# Nanobody design against a SAM domain-containing protein from Cavenderia fasciculata

Target sequence: MYNAKTITEIASQSDFKRWSAKQVKEWATKEVQVREEYAQMLLDNDVDGESIAVFTEADFSKCGIVVAPAKKLYLAVQQLLIKQQQQQQQSLSHHSSSSRVNILSKATI

Starting nanobody, numbered sequentially like the target: QVQLQESGGGLVQAGGSLRLSCAASGSITDDYSVTWYRQAPGKQREWVATMFDDGFLNYASSVEGRFTLSRDNAKNTVYLQMNSLKPEDTAVYYCNLDDDDEDYWGQGTQVTVSS

The predicted pose of the binder on its target:
């Protein structure tokens, strides 16, 4: 469907909120490294990227995931959110979101 | 029956670049994903980067902006371009290929970054 996107274009968008539930499971297994059975519970509940972006620790537990991996998943999502916010701030700084001329001419006295 | 062949490791000075390859042969689908890990002596294996089956990319914070994944569909090869290398990047790099819930591992390639 959207296979026309290049790998580079997807990487430049770097938006975990667009992950499918299968990708969320894979992230949980490969990157967060919780046990497969807990990552499978996310897929079984159709938990996608939009879902984890707003999940609390208790929401992970409601999928059947026990306390420790639920907290680990929650903290890993907080890291994704922090990284995404940092990328947005860097992007705004890079292409002059306000077109401020004094930034470009700050040769400072 | 998938076999992975990693290559591209070596010795490089700090600030230098290397490109690692993870080449798959055998019967694989078009929907495989690739994950790179690294392991330095005396340390636990560390996640580095993932290319999902639809081409989405994710990088560890320690390598983001310096490392880039890419894919050559004709060769069933995923590349890890490593720029601005630091001594802290010294490790054996492993690729993991996941195809239809079957995990395959390469033997690893050594990357050594001298100061």
């Amino acid at each position: 469907m959207y296979n026309a996107k290049t790998i580079t274009e997807i990487a430049s968008q770097s938006d975990f909120k667009r992950w499918s539930a299968k990708q969320v499971k894979e992230w949980a297994t490969k990157e967060v490294q919780v046990r497969e059975e807990y990552a499978q519970m996310l897929l079984d509940n159709d938990v996608d990227g939009e879902s984890i972006a707003v999940f609390t620790e208790a929401d992970f537990s409601k999928c059947g995931i026990v306390v420790a991996p639920a907290k680990k998943l929650y903290l890993a999502v907080q890291q994704l959110l922090i990284k995404q916010q940092q990328q947005q701030q860097q992007s705004l700084s890079h292409h002059s979101s306000s077109s401020r001329v004094n930034i470009l001419s700050k040769a400072t006295i | 029956q998938v076999q992975l062949q990693e290559s591209g490791g070596g010795l490089v000075q700090a600030g230098g670049s290397l490109r690692l390859s993870c080449a798959a042969s055998g019967s694989i689908t078009d929907d495989y994903s690739v994950t790179w890990y690294r392991q330095a002596p005396g340390k636990q294996r560390e996640w580095v980067a993932t290319m999902f089956d639809d081409g989405f990319l994710n990088y560890a914070s320690s390598v983001e902006g310096r490392f880039t994944l890419s894919r050559d569909n004709a060769k069933n090869t995923v590349y890890l371009q490593m720029n601005s290398l630091k001594p802290e990047d010294t490790a054996v790099y492993y690729c993991n290929l996941d195809d239809d819930d079957e995990d395959y591992w390469g033997q690893g390639t050594q990357v050594t970054v001298s100061s």

All structures and binding effects here are inferred by computation, not observed in experiments.

## Variant 1

Mutating the binder's aspartate 53 to serine and asparagine 58 to arginine, both in CDR2, gives a predicted gain in affinity. Asp53 only grazes the target's Gln23, whereas Ser53 hydrogen-bonds to Glu26. Arg58 trades hydrogen bonds with the target's Glu31 and Lys83 for a salt bridge to Glu31 and packing against Trp19. The pose shifts, and the binder's Asp101 reaches the target's Lys25. Both mutations plausibly suit this acidic patch, and both enter the parent sequence.

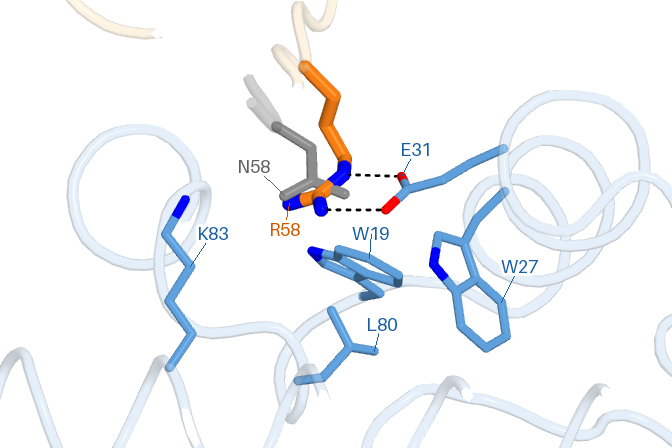
Asparagine 58 to arginine near Trp19, Glu31 and Lys83, with the old side chain gray, the new one orange and target residues blue. These views use one predicted model apiece and draw its polar contacts as dashes; the discussion ignores those that don't recur across predictions.

## Variant 2

Predicted affinity falls sharply with aspartate 54 to serine and tyrosine 59 to phenylalanine in CDR2, plus asparagine 96 to tyrosine in CDR3. No reliable pose emerges. Asp54 and Tyr59 make only marginal contacts, but Asn96 hydrogen-bonds to the target's Lys30. A bulky ring there may disrupt that bond, though no mutation is tested separately.

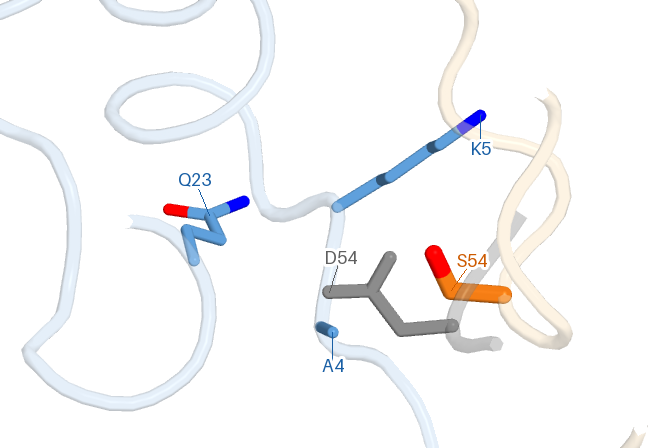
Aspartate 54 to serine, overlaid on the parent's pose near the target's Ala4, Lys5 and Gln23.

## Variant 3

Serine 33 to leucine, in CDR1, is predicted to impair binding severely. Ser33 has no lasting contact in the parent, yet the variant cannot be placed with confidence. A larger, nonpolar side chain may fit poorly beside the target's charged Glu26 and Lys30.

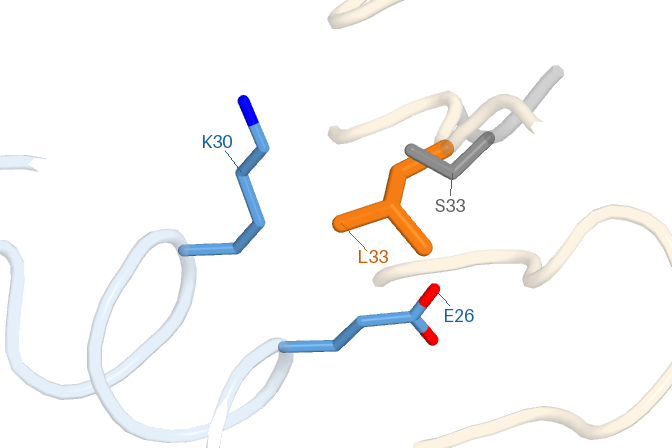
Serine 33 to leucine, superimposed on the parent's pose by the target's Glu26 and Lys30.

## Variant 4

Phenylalanine 56 to leucine with arginine 58 to asparagine, both in CDR2, is expected to reduce affinity. Phe56 lies against the target's Gln13, Trp19 and Gln23, while Leu56 only brushes Gln23. Asn58 recovers its hydrogen bonds to Glu31 and Lys83 but gives up the salt bridge. As the pose shifts, the binder's Ser53 also loses its bond to Glu26. Either mutation could be responsible.

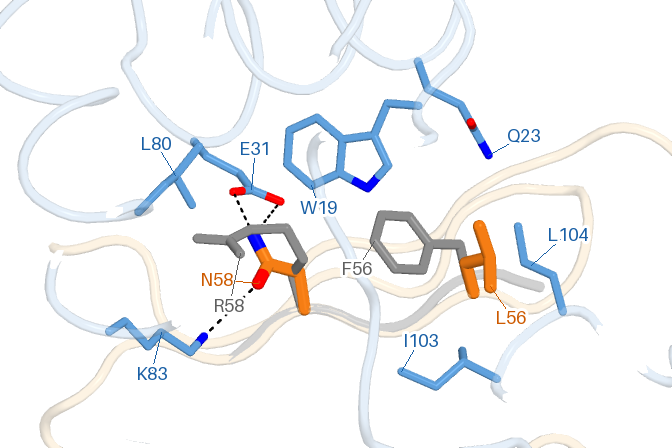
Arginine 58 to asparagine and phenylalanine 56 to leucine near the target's Trp19, Gln23, Glu31 and Lys83, with the parent overlaid on the new pose.

## Variant 5

A large predicted loss follows from leucine 57 to threonine, in CDR2. The variant has no dependable pose, and contacts do not explain why, since Leu57 does not consistently touch the target in the parent. It may help shape the loop.

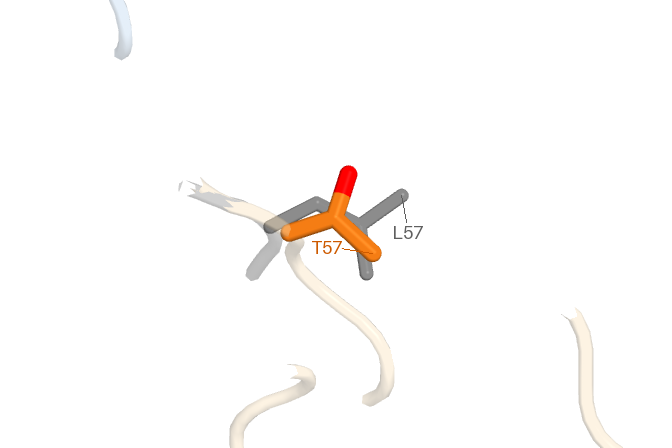
Leucine 57 to threonine on the parent's pose, with no target residue near enough to draw.

## Variant 6

Aspartate 54 to glutamate in CDR2 and aspartate 101 to tyrosine in CDR3 leave predicted affinity about the same. The pose shifts, and neither new residue holds a contact. Asp54 has little to lose, and Asp101's salt bridge to the target's Lys25 may be offset by repulsion from nearby Glu36. The parent sequence stays.

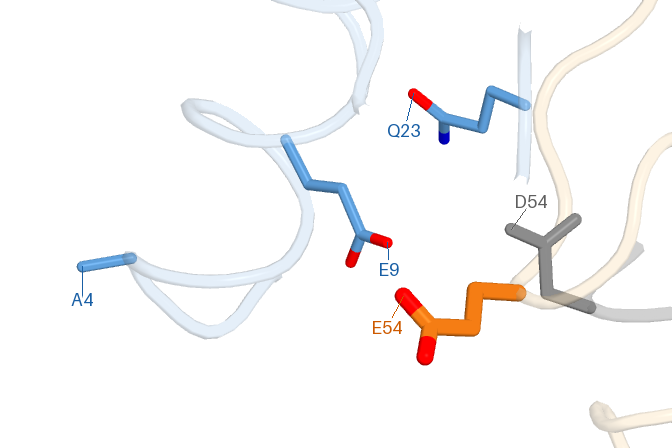
Aspartate 54 to glutamate beside the target's Ala4, Glu9 and Gln23.

## Variant 7

Reverting serine 53 to aspartate in CDR2 is predicted to destabilize the complex greatly. No credible pose remains. Ser53 hydrogen-bonds to the target's Glu26, where aspartate would set one negative charge against another. The starting design accommodates Asp53, so the penalty probably depends on the pose adopted with Arg58.

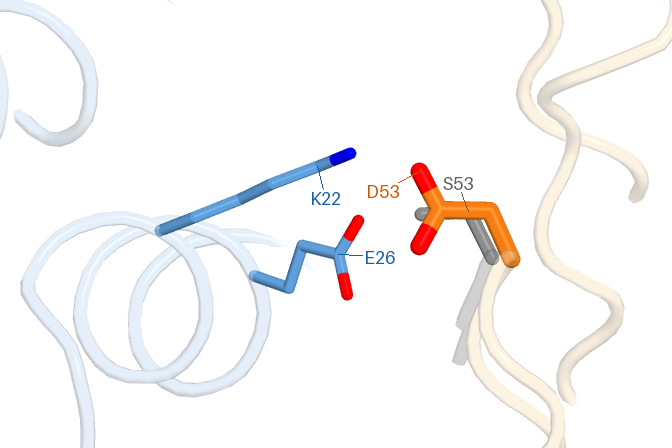
Serine 53 to aspartate, placed on the parent's pose near the target's Lys22 and Glu26.

## Variant 8

With aspartate 31 to tyrosine, in CDR1, predicted affinity drops steeply. Asp31 makes only glancing contact with the target's Lys22, and the variant's placement is uncertain. The ring may be awkward here, or the lost charge may matter, but so slight a contact does not settle it.

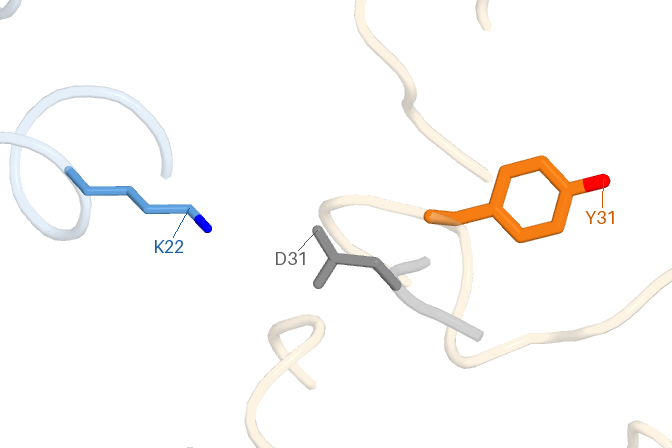
Aspartate 31 to tyrosine, overlaid on the parent's pose beside the target's Lys22.

## Variant 9

Combining aspartate 31 to tyrosine with the CDR2 mutations threonine 50 to glutamate and phenylalanine 56 to leucine is expected to reduce affinity greatly. No pose is reliable. Thr50 skims the target's Lys30, and glutamate there could be repelled by Glu31. However, Tyr31 alone gives a similar result, so little is learned about the other mutations.

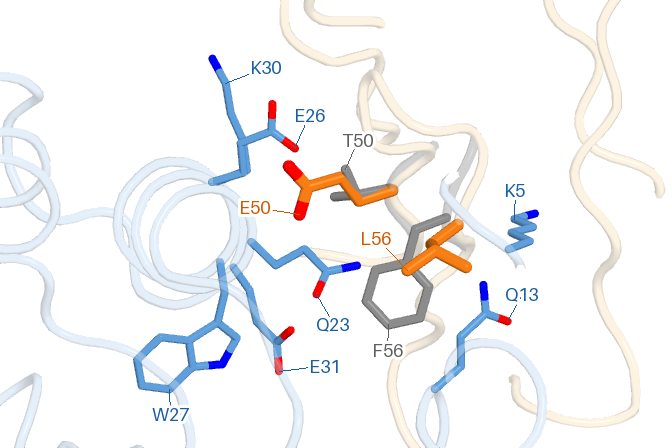
Phenylalanine 56 to leucine and threonine 50 to glutamate on the parent's pose, near the target's Gln13, Gln23, Lys30 and Glu31.

## Variant 10

Aspartate 54 to asparagine, in CDR2, is predicted to improve binding. Where Asp54 hardly reaches the target's Gln23, Asn54 rests against it, and the binder's Asp31 gains a salt bridge to Lys22. A neutral amide of similar size may let this version of the loop sit closer. Asn54 joins the parent sequence.

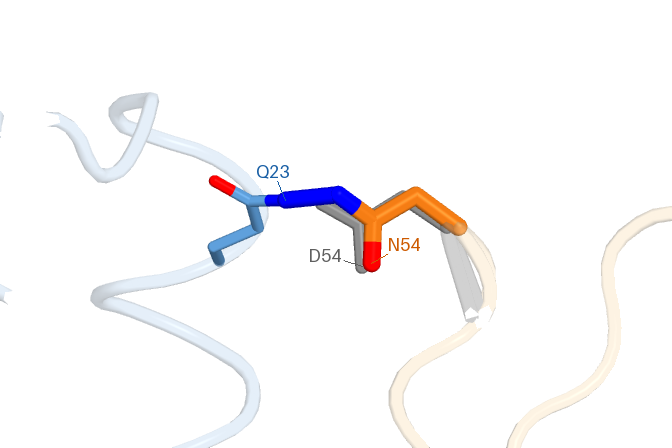
Aspartate 54 to asparagine at the target's Gln23, with the previous binder overlaid on the new pose.

## Variant 11

Threonine 50 to tryptophan and phenylalanine 56 to leucine in CDR2, with aspartate 101 to glutamate in CDR3, bring a large predicted loss. The complex has no trustworthy pose. The mutations alter Phe56's packing against the target's Trp19 and lengthen the acid facing Lys25. Tryptophan may also crowd Lys30, which Thr50 only grazes, but the effects cannot be separated.

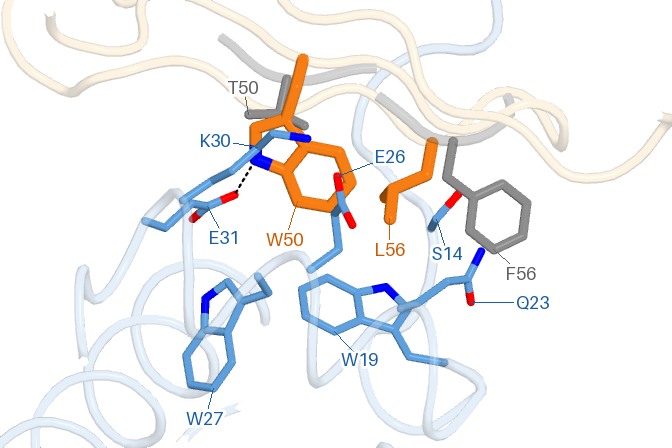
Phenylalanine 56 to leucine and threonine 50 to tryptophan near the target's Trp19, Trp27, Lys30 and Glu31.

## Variant 12

Predicted affinity rises sharply with phenylalanine 52 to methionine, asparagine 54 to aspartate and phenylalanine 56 to leucine, all in CDR2. Met52 keeps Phe52's contacts with the target's Gln23 and Trp27 and exchanges Trp19 for Glu26. Leu56 covers Gln13, Trp19 and Gln23, where Phe56 lies only on Trp19. Asp54 both packs against Gln23 and hydrogen-bonds to it.

Replacing the rigid rings with more adaptable side chains may let the loop settle against the target's helix. That would explain why Leu56 and Asp54 engage more fully than before, though the credit belongs to the set. All three enter the parent sequence.

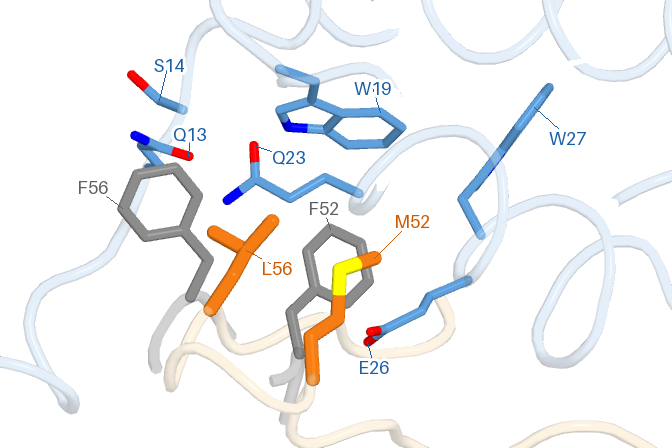
Phenylalanine 56 to leucine and phenylalanine 52 to methionine against the target's Gln13, Trp19, Gln23, Glu26 and Trp27.

## Variant 13

Serine 53 to asparagine, arginine 58 to glycine and tyrosine 59 to histidine, all in CDR2, are predicted to impair binding severely. The pose becomes uncertain. Ser53 now hydrogen-bonds to the target's Lys22 and Glu26, an arrangement asparagine may not match. Glycine can replace neither Arg58's salt bridge to Glu31 nor its packing against Trp19. Tyr59 has little contact to lose.

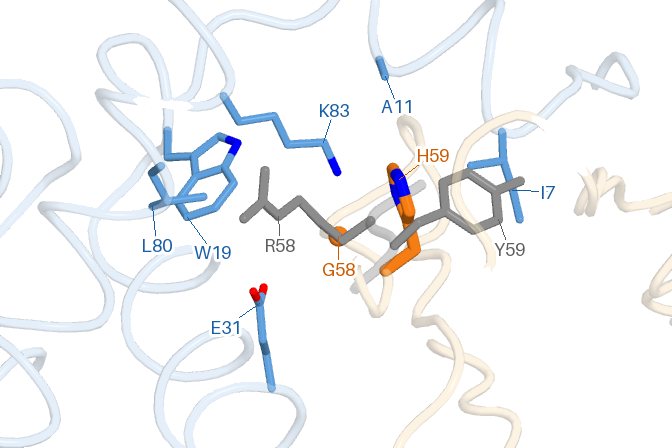
Arginine 58 to glycine and tyrosine 59 to histidine near the target's Trp19, Glu31 and Lys83.

## Variant 14

A large predicted loss accompanies threonine 50 to glycine and arginine 58 to alanine in CDR2, plus aspartate 101 to tyrosine in CDR3. No convincing pose is found. Alanine is too short for Arg58's contacts with the target's Trp19 and Glu31, glycine may loosen the strand near Lys30, and tyrosine cannot form Asp101's salt bridge to Lys25.

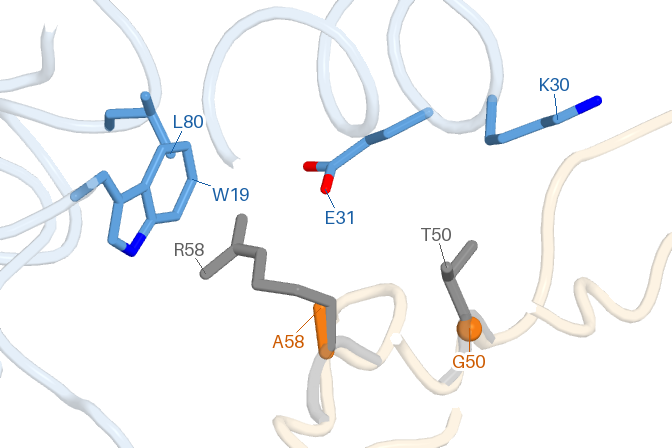
Arginine 58 to alanine and threonine 50 to glycine, superimposed on the parent's pose near the target's Trp19, Lys30 and Glu31.

## Variant 15

Aspartate 101 to tyrosine alone, in CDR3, has no clear effect on predicted affinity. Tyr101 loses both the attraction to the target's Lys25 and the like-charge contact with Glu36, while the binder's Asp100 picks up a salt bridge to Lys22. These changes may cancel, which points to the CDR2 mutations as the trouble in variant 14. The parent keeps Asp101.

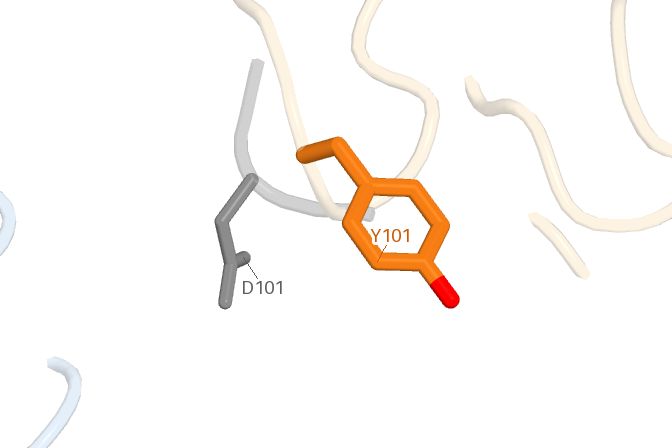
Aspartate 101 to tyrosine, with the parent overlaid on the new pose and no target residue within drawing range.

## Variant 16

Methionine 52 to phenylalanine and leucine 56 to alanine, in CDR2, are predicted to destabilize the complex substantially. Phe52 retains Met52's contacts with the target's Gln23, Glu26 and Trp27 and adds Trp19. Ala56, however, loses Gln13 and Trp19 and scarcely reaches Gln23. The missing packing at position 56 is a likely cause, though the ring at 52 may contribute.

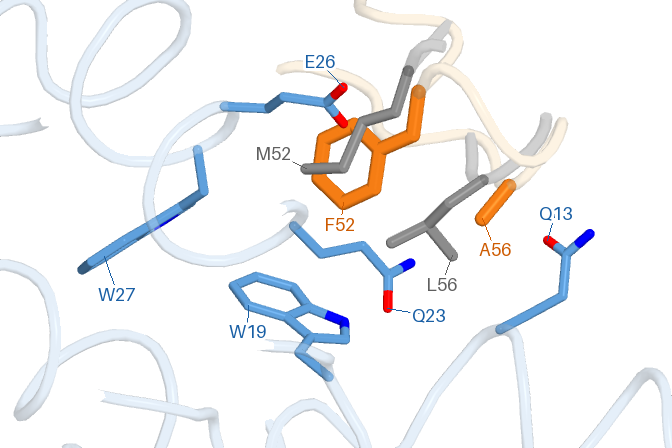
Methionine 52 to phenylalanine and leucine 56 to alanine by the target's Gln13, Trp19, Gln23, Glu26 and Trp27.

## Variant 17

Predicted affinity falls steeply with serine 33 to tyrosine in CDR1, together with leucine 56 to methionine and arginine 58 to tryptophan in CDR2. The binder has no dependable placement. Tyrosine may crowd the target's Glu26 and Lys30, which Ser33 only brushes. Tryptophan cannot form a salt bridge with Glu31, and the effect of methionine at Leu56's packing site is unresolved.

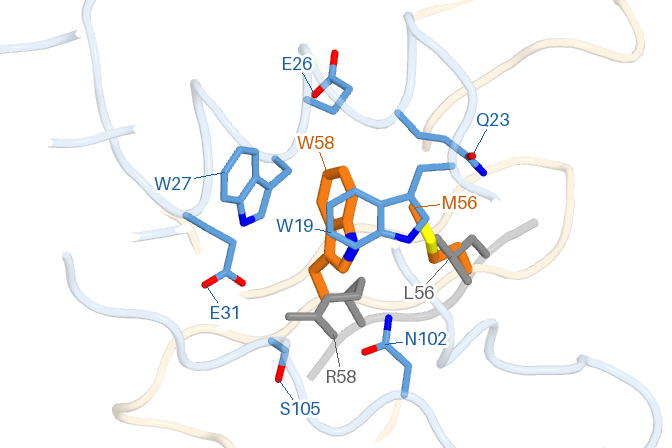
Arginine 58 to tryptophan and leucine 56 to methionine near the target's Trp19, Gln23 and Glu31.

## Variant 18

Serine 53 to isoleucine and arginine 58 to isoleucine, both in CDR2, are expected to reduce affinity greatly. No reliable pose results. The hydrocarbon side chains can supply neither Ser53's hydroxyl for the target's Lys22 and Glu26 nor Arg58's charge for Glu31, probably leaving those charges poorly paired.

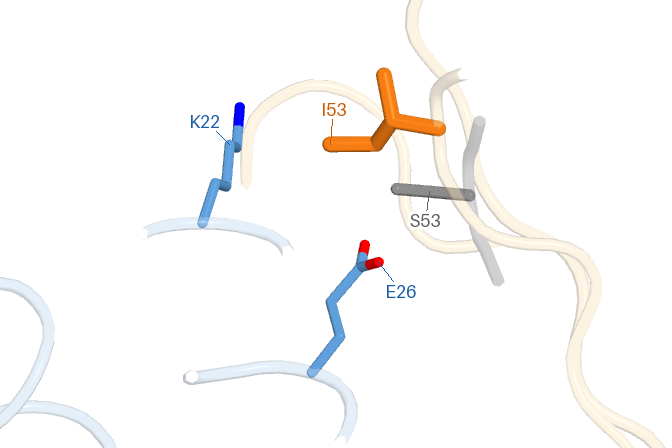
Serine 53 to isoleucine facing the target's Lys22 and Glu26.

## Variant 19

Aspartate 31 to leucine in CDR1 and aspartate 103 to isoleucine in CDR3 leave predicted binding essentially unchanged. Leu31 drops a marginal contact with the target's Lys22, and Ile103 gives up a salt bridge to Lys30, perhaps affordable because the binder's Asn96 and Asp98 also hold that lysine. Asp101's bridge to Lys25 is lost as well. Position 31 evidently needs no charge in this background. The parent sequence is retained.

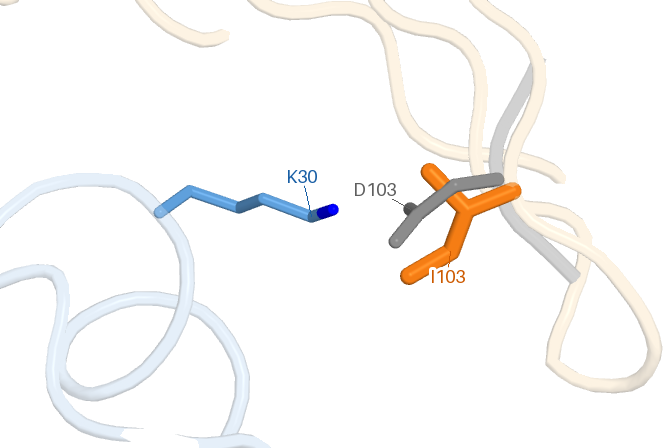
Aspartate 103 to isoleucine beside the target's Lys30.

## Final design and what the predictions favor

The best design is variant 12: QVQLQESGGGLVQAGGSLRLSCAASGSITDDYSVTWYRQAPGKQREWVATMMSDGLLRYASSVEGRFTLSRDNAKNTVYLQMNSLKPEDTAVYYCNLDDDDEDYWGQGTQVTVSS

It differs from the start at Met52, Ser53, Leu56 and Arg58, with a large predicted gain in affinity and a confidently modelled interface.

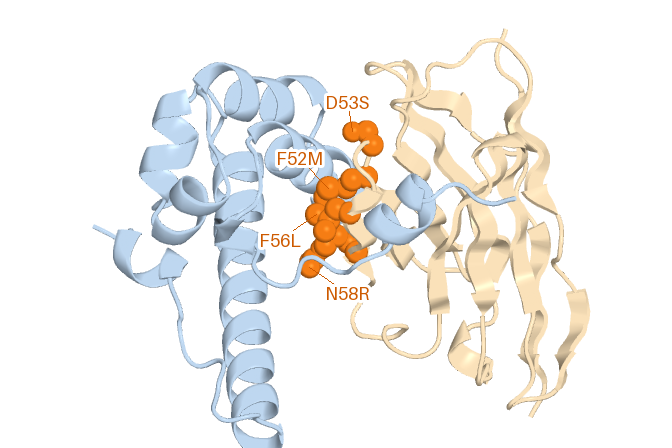
The final complex, with the target pale blue, the binder pale orange and side chains that differ from the start as orange spheres.

The predictions favor a CDR2 fitted to the target's helix from Lys22 to Glu31 and to the loop residue Trp19. Binder position 53 suits a small hydroxyl that bonds to Lys22 and Glu26, and position 58 a long, positive side chain that lies against Trp19 and pairs with Glu31. Methionine at 52 and leucine at 56 provide nonpolar packing around Trp19, Gln23 and Trp27, and are favored as a set with Asp54. With phenylalanines at those positions, asparagine is preferred at 54.

The target's Lys30 is held by the binder's Asn96, Asp98 and Asp103, while framework residues Tyr37 and Trp47 meet the helix at Lys30 and Glu31. The salt bridges from Asp101 and Asp103 appear dispensable.

The single mutations argue against aspartate at 53, leucine at 33, tyrosine at 31 and threonine at 57, although the parent's residues at the last three positions hardly contact the target. Combined mutations suggest, less firmly, keeping Thr50 and Arg58 and avoiding a very short side chain at 56.